The starting design is an 83-residue helical minibinder that lays its first and third helices against an Escherichia coli protein of the adhesin biosynthesis transcription regulatory family.

Target sequence: MGKVAFDLLIELSSVHGIKIINALHDYLVLGDDREIACERYGAALGRLFRTNQIVSQLASYYGEQERFF

Starting design: NEEEEEEDEESEDEILIEEFTLILIKFLKKIVKKDKKVKASVLVSAAARVIKRFAEKNKASPKLRRRMRKVATKILNFFIKLN

Here is the predicted structure of the unmutated complex.
């Protein structure tokens, strides 16, 4: 996932918190392991799974209707 | 003031808002999948129903209900623009 698309999806998701946003970025943009990204920033793995589902659902709907940003 | 919550850890309200957000997105996707040209009023009514059900089930505080409505507005605008 690109950085620009990531930033837009985070804004749409209303996901808050620098720890979780940084962990999501490293997972989705950089391709790091989920557990490693969470440990790096002190984010809860359960929250990463939940917020990733939100971002993924928004991304899949956008891809079905329009090209990526 | 209690209106200035710390967001460094996963709070109960943060968990609930994230669960609500996911439920809302999935529900709206089902509606637009079934009917390609859904009126905006149908999507708005659907979101209102999800807010009511989720808030009642989880006994959402007035603060949480305000956050749910803010999130729903963002999500609705996204779906309405793309529908």
């Amino acid at each position: 996932m690109g950085k620009v698309a990531f930033d837009l999806l985070i804004e749409l998701s209303s996901v808050h918190g620098i720890k979780i946003i940084n962990a999501l970025h490293d997972y989705l943009v950089l391709g790091d392991d989920r557990e490693i990204a969470c440990e790096r920033y002190g984010a809860a793995l359960g929250r990463l799974f939940r917020t990733n589902q939100i971002v993924s659902q928004l991304a899949s709907y956008y891809g079905e209707q329009e090209r990526f940003f | 003031n209690e209106e200035e919550e710390e967001e460094d850890e996963e709070s109960e309200d943060e968990i609930l808002i994230e669960e609500f957000t996911l439920i809302l997105i999935k529900f709206l996707k089902k509606i637009v999948k079934k009917d390609k040209k859904v009126k905006a009023s149908v999507l708005v009514s659907a979101a209102a129903r999800v807010i009511k059900r989720f808030a009642e089930k989880n006994k959402a505080s007035p603060k949480l209900r305000r956050r749910m409505r803010k999130v729903a507005t963002k999500i609705l605008n996204f779906f309405i623009k793309l529908n």

The binder's first helix runs from the target's Arg47 and Arg50, past Ile54 and Gln57, to Tyr61. Its third helix meets target Glu11, Leu12, Tyr61 and Tyr62. All structures and binding outcomes here are predictions, with no experiment behind them. Each variant is compared with its parent, the best design so far.

## Lys29

The first variant has methionine in place of binder Lys29, which hydrogen-bonds to target Gln57 and Ser60 and rests on Tyr61. The predicted outlook for binding is negative. Methionine keeps only the Tyr61 contact, so the lost hydrogen bonds probably account for the drop.

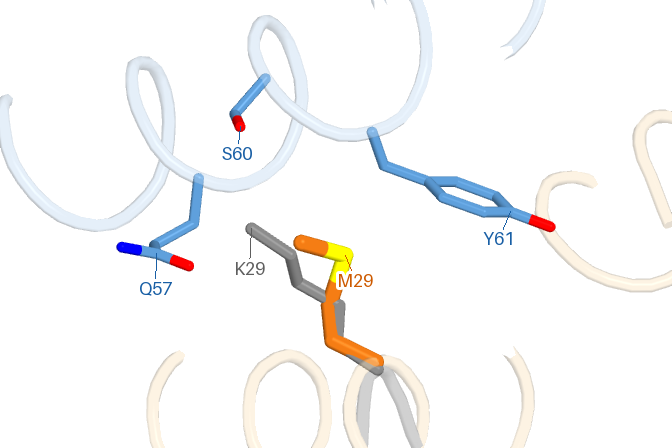
Methionine in place of Lys29 beside Gln57, Ser60 and Tyr61, with the old side chain gray, the new one orange and target residues blue. Only one of the repeated predictions is pictured each time, with dashes for its possible hydrogen bonds; the discussion ignores those that don't recur across predictions.

## Glu14

Lysine goes in place of binder Glu14, a salt-bridge partner of target Arg47. The substitution is predicted to reduce affinity. Lysine puts a positive charge beside the arginine, presumably turning attraction into repulsion.

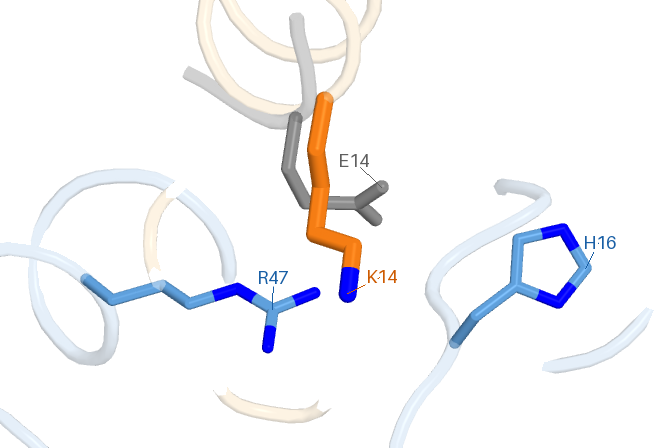
Lysine in place of Glu14, near target His16 and Arg47.

## Ile25 and Leu82

This variant has leucine in place of Ile25, which touches target Gln57 and Leu58, and arginine in place of Leu82, which touches target Tyr61, Tyr62, Gln65 and Glu66. With both, predicted binding weakens. Leu25 adds a contact with Ile54, while Arg82 keeps only the tyrosines. Poorer packing at 82 is plausible, but neither substitution is isolated.

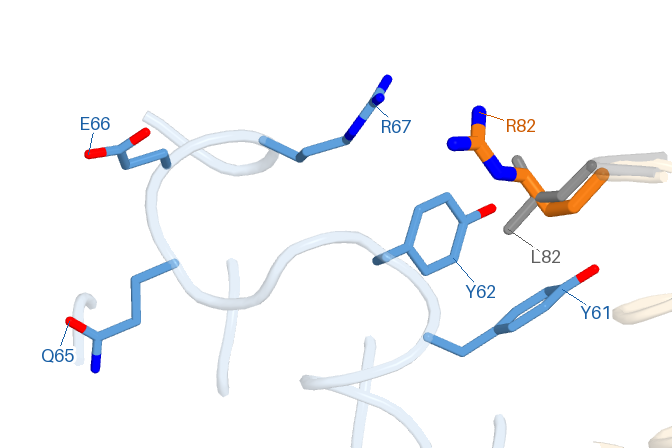
Arginine in place of Leu82, with target Tyr61, Tyr62, Gln65, Glu66 and Arg67.

## Phe79 and Leu82

Leucine in place of Phe79, which lies against target Tyr61, comes with serine in place of its helix neighbor Leu82. Relative to the parent, the modelled interaction is weaker. Leu79 preserves the packing and backbone hydrogen bond to Tyr61, but Ser82 reaches only that tyrosine. Both side chains shrink, probably burying less nonpolar surface.

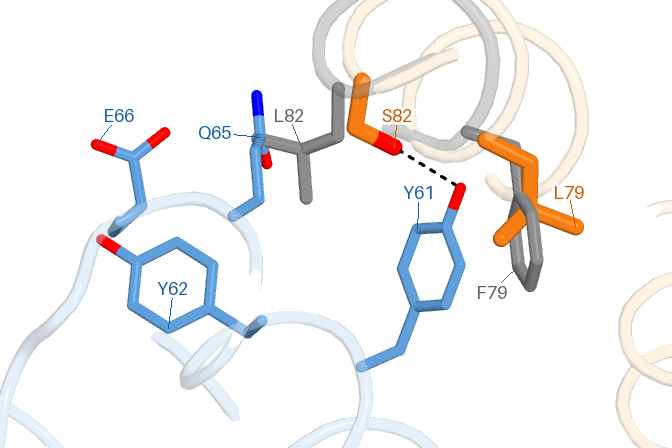
Leucine in place of Phe79 and serine in place of Leu82, with target Tyr61, Tyr62, Gln65 and Glu66.

## Glu18

Lysine is tried in place of binder Glu18, which forms salt bridges with target Arg47 and Arg50 and touches Ile54. In the model, this looks a much weaker binder. It finds no reliable pose, likely because a positive charge now faces two arginines.

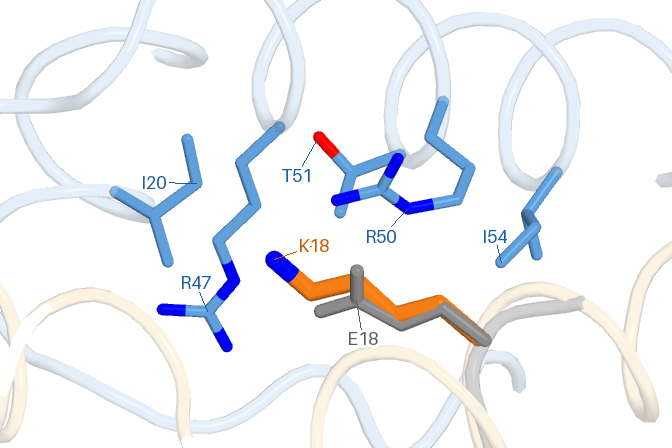
Lysine in place of Glu18, overlaid on the parent's pose near target Arg47, Arg50 and Ile54.

## Lys33 and Phe79

Here we have arginine in place of Lys33, which makes no steady target contact, and tryptophan in place of Phe79, on target Tyr61. The expectation is that binding strengthens greatly, and this becomes the parent. Arg33 hydrogen-bonds to Ser60, and Trp79 spans Tyr61 and Tyr62 but loses the backbone hydrogen bond. The pose shifts, bringing binder Leu28 onto Tyr61 and taking binder Phe78 off it. The broader ring and the new polar contact could each contribute.

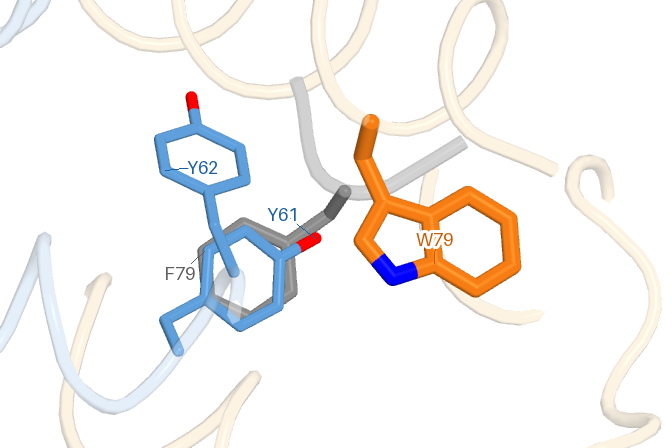
Tryptophan in place of Phe79, beside target Tyr61 and Tyr62.

## Leu82

Tryptophan goes in place of binder Leu82, which now rests on target Tyr62. The computed outlook is strongly negative. The ring only grazes Tyr62, Arg67 and Phe68, suggesting that it cannot settle where leucine fits.

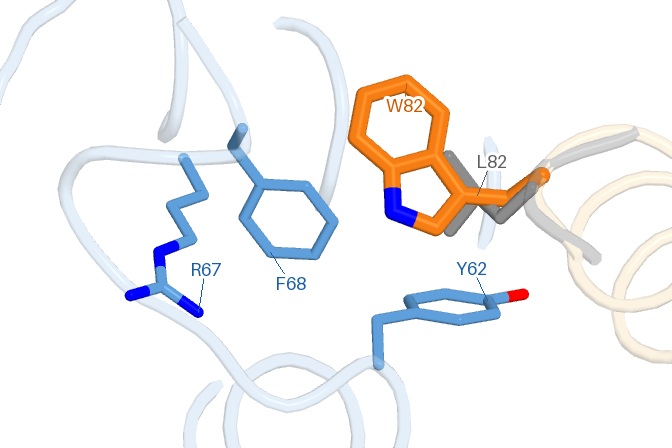
Tryptophan in place of Leu82, with target Tyr62, Arg67 and Phe68.

## Leu28 and Phe78

This variant has alanine in place of Leu28, on target Tyr61, and methionine in place of Phe78, which sits among target Leu8, Leu12, Tyr62 and Phe68. The pair is predicted to reduce affinity sharply. Ala28 scarcely reaches Tyr61, Met78 keeps only Leu12 and Tyr62, and binder Ile75 loses Leu58 and Tyr61. New salt bridges elsewhere apparently cannot make up for the thinner hydrophobic packing.

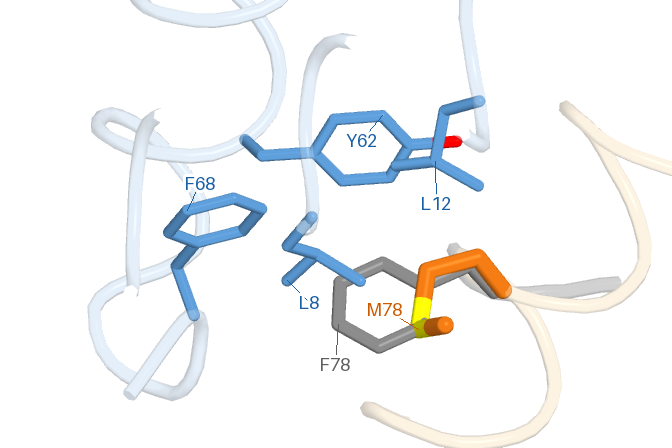
Methionine in place of Phe78, among target Leu8, Leu12, Tyr62 and Phe68.

## Leu22 and Arg33

Phenylalanine in place of Leu22, which touches target Gln53, Ile54 and Gln57, comes with glutamine in place of Arg33, the partner of target Ser60. With these, predicted binding weakens greatly. Phe22 keeps the same neighbors, while Gln33 holds no steady contact. The lost hydrogen bond may matter, though an awkward fit of the ring cannot be excluded.

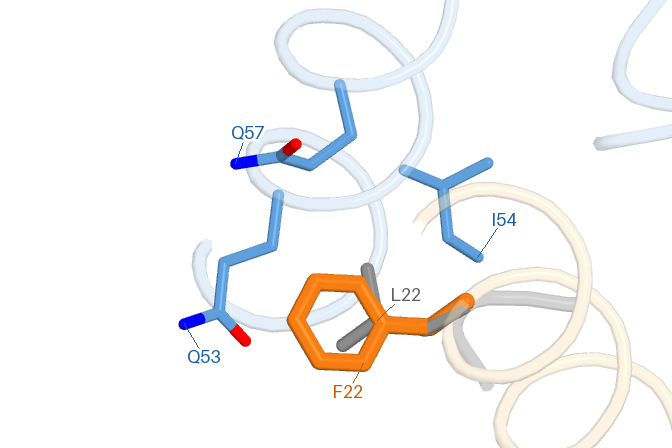
Phenylalanine in place of Leu22, against target Gln53, Ile54 and Gln57.

## Lys29 and Val32

Methionine in place of Lys29 is paired with asparagine in place of Val32; both old side chains lie on target Tyr61. Against the parent, the modelled interaction is far weaker. No dependable pose emerges. Methionine cannot make lysine's side-chain hydrogen bonds, and a polar asparagine may suit the tyrosine ring poorly.

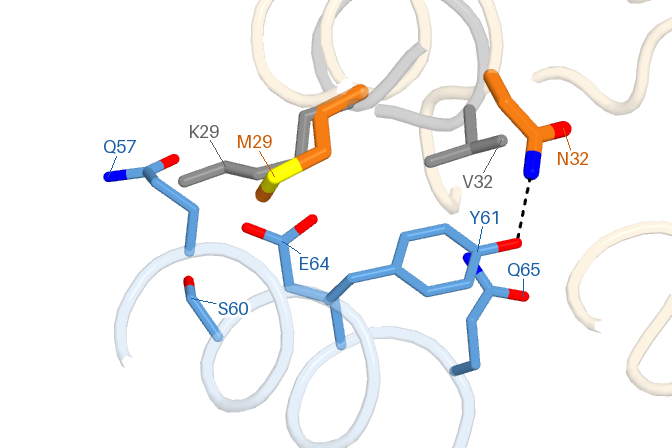
Methionine in place of Lys29 and asparagine in place of Val32, with target Gln57, Ser60, Tyr61, Glu64 and Gln65.

## Leu22 and Leu43

Next come serine in place of Leu22, over target Ile54, and methionine in place of Leu43, a second-helix residue that just brushes target Tyr61. Modelled in complex, the variant seems a much weaker binder. Met43 does reach Tyr61, but Ser22 hardly meets Ile54, and binder Lys26, Val32 and Lys74 each lose a contact. I suspect the gap at 22, though the pairing leaves that open.

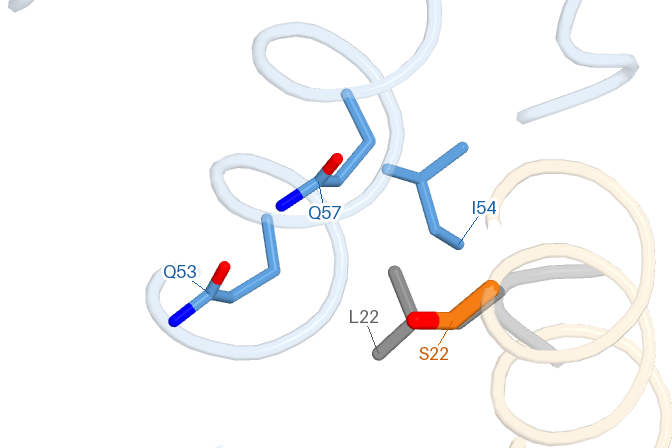
Serine in place of Leu22, with target Gln53, Ile54 and Gln57.

## Lys74

Asparagine goes in place of binder Lys74, which hydrogen-bonds to the backbone of target Glu11 and leans on Leu12. The prediction is that this weakens binding. Asparagine only skims Glu11, Leu12 and Tyr62, and is probably too short to replace lysine.

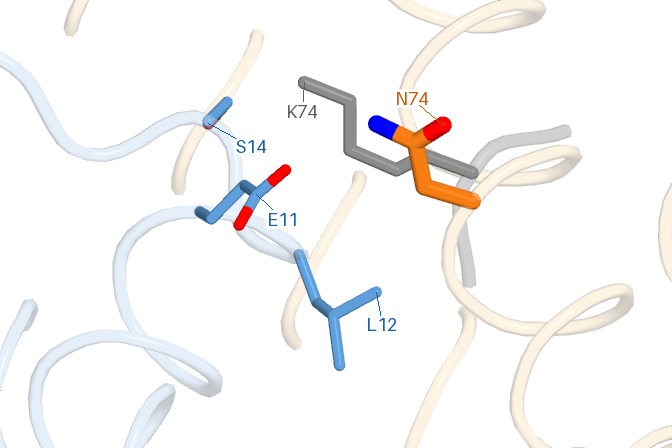
Asparagine in place of Lys74, near target Glu11, Leu12 and Ser14.

## Glu18 and Ile25

This variant has tryptophan in place of Glu18, the partner of target Arg47 and Arg50, and valine in place of Ile25, on target Gln57 and Leu58. The predicted outlook is very poor. The binder has no convincing pose. Losing both salt bridges is a likely cause, and the smaller valine may add to it.

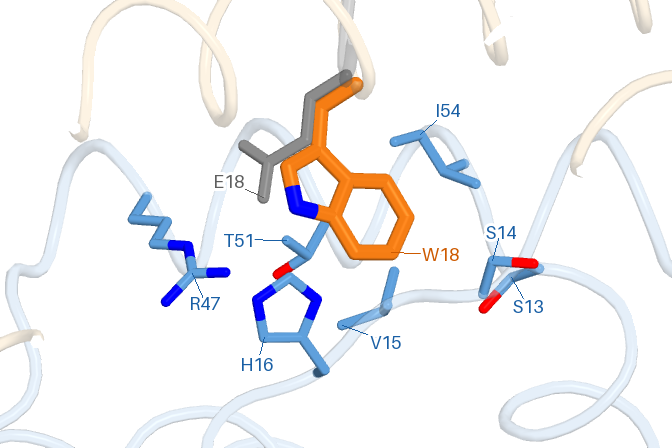
Tryptophan in place of Glu18, overlaid on the parent's pose near target His16, Arg47, Thr51 and Ile54.

## Lys29 and Val32

Leucine in place of Lys29, which hydrogen-bonds to target Gln57 and Ser60, comes with tyrosine in place of Val32, on target Tyr61. The computed effect is a large loss of affinity. Leu29 lies against Ser60 and Tyr61 without hydrogen bonds, while Tyr32 leaves Tyr61 for Gln65 and Glu64, bonding to the latter's backbone. As with methionine, a nonpolar residue at 29 may be part of the cost.

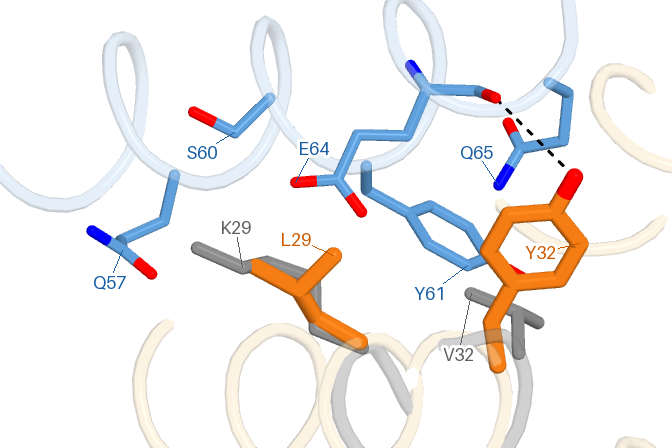
Leucine in place of Lys29 and tyrosine in place of Val32, with target Gln57, Ser60, Tyr61, Glu64 and Gln65.

## Lys29

Histidine alone goes in place of binder Lys29, amid target Gln57, Ser60 and Tyr61. With it, predicted binding improves, and this becomes the parent. His29 hydrogen-bonds to Gln57 and Glu64 and lies against Ser60 and Tyr61, while binder Val32 and Trp79 also gain contact with Glu64. The ring seems to offer both packing and the polar contacts that methionine and leucine lack.

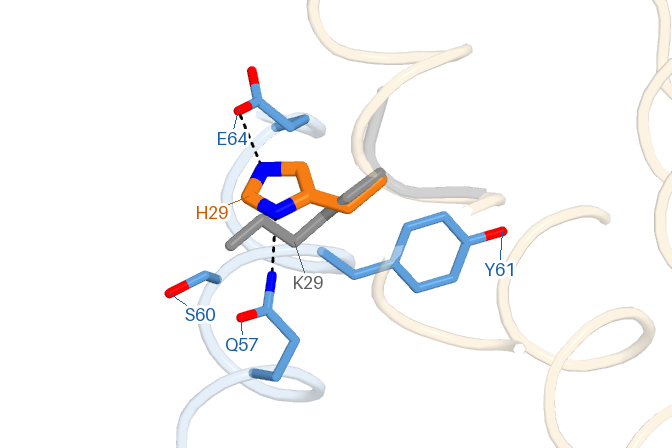
Histidine in place of Lys29, with target Gln57, Ser60, Tyr61 and Glu64.

## Glu18

Aspartate goes in place of binder Glu18, which bridges target Arg47 and Arg50 and touches Ile54. Relative to the parent, the modelled interaction is far weaker. Both salt bridges survive, but the Ile54 contact goes and the pose shifts, taking binder Ile25 and Leu28 off Tyr61. The shorter side chain may keep its charge pairs only by pulling the helix out of position.

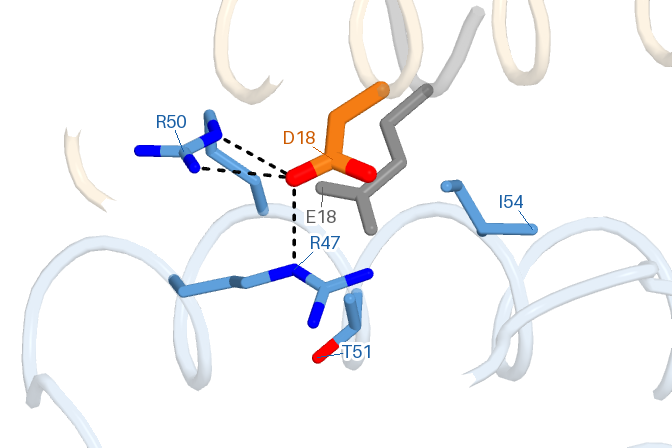
Aspartate in place of Glu18, with target Arg47, Arg50, Thr51 and Ile54.

## What this target wants

The best design carries histidine in place of Lys29, arginine in place of Lys33 and tryptophan in place of Phe79. It has a confidently modelled interface and is predicted to bind far better than the start.

Final design: NEEEEEEDEESEDEILIEEFTLILIKFLHKIVRKDKKVKASVLVSAAARVIKRFAEKNKASPKLRRRMRKVATKILNFWIKLN

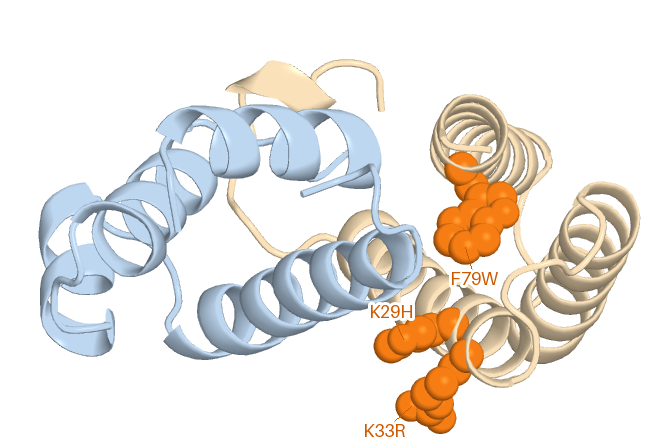
The final complex, with the target pale blue, the binder pale orange and the substituted side chains as orange spheres.

The predictions favor binder glutamates at 14 and 18 facing the target's arginines, with 18 needing length as well as charge. Around target Gln57, Tyr61 and Glu64, they favor a side chain at 29 that both packs and hydrogen-bonds, histidine being the best tried. Lys74 supplies the reach to target Glu11, and leucine is the preferred fit at 82. Arg33 and Trp79 are favored as a pair, with Arg33 ending up against target Glu64.

Binder Leu22, Ile25, Leu28, Val32 and Phe78 cover the target's hydrophobic surface and look worth keeping, although each was changed only alongside another residue. The models argue against positive charge near the arginines, purely nonpolar residues at 29, smaller side chains at the hydrophobic contacts, and tryptophan at 82.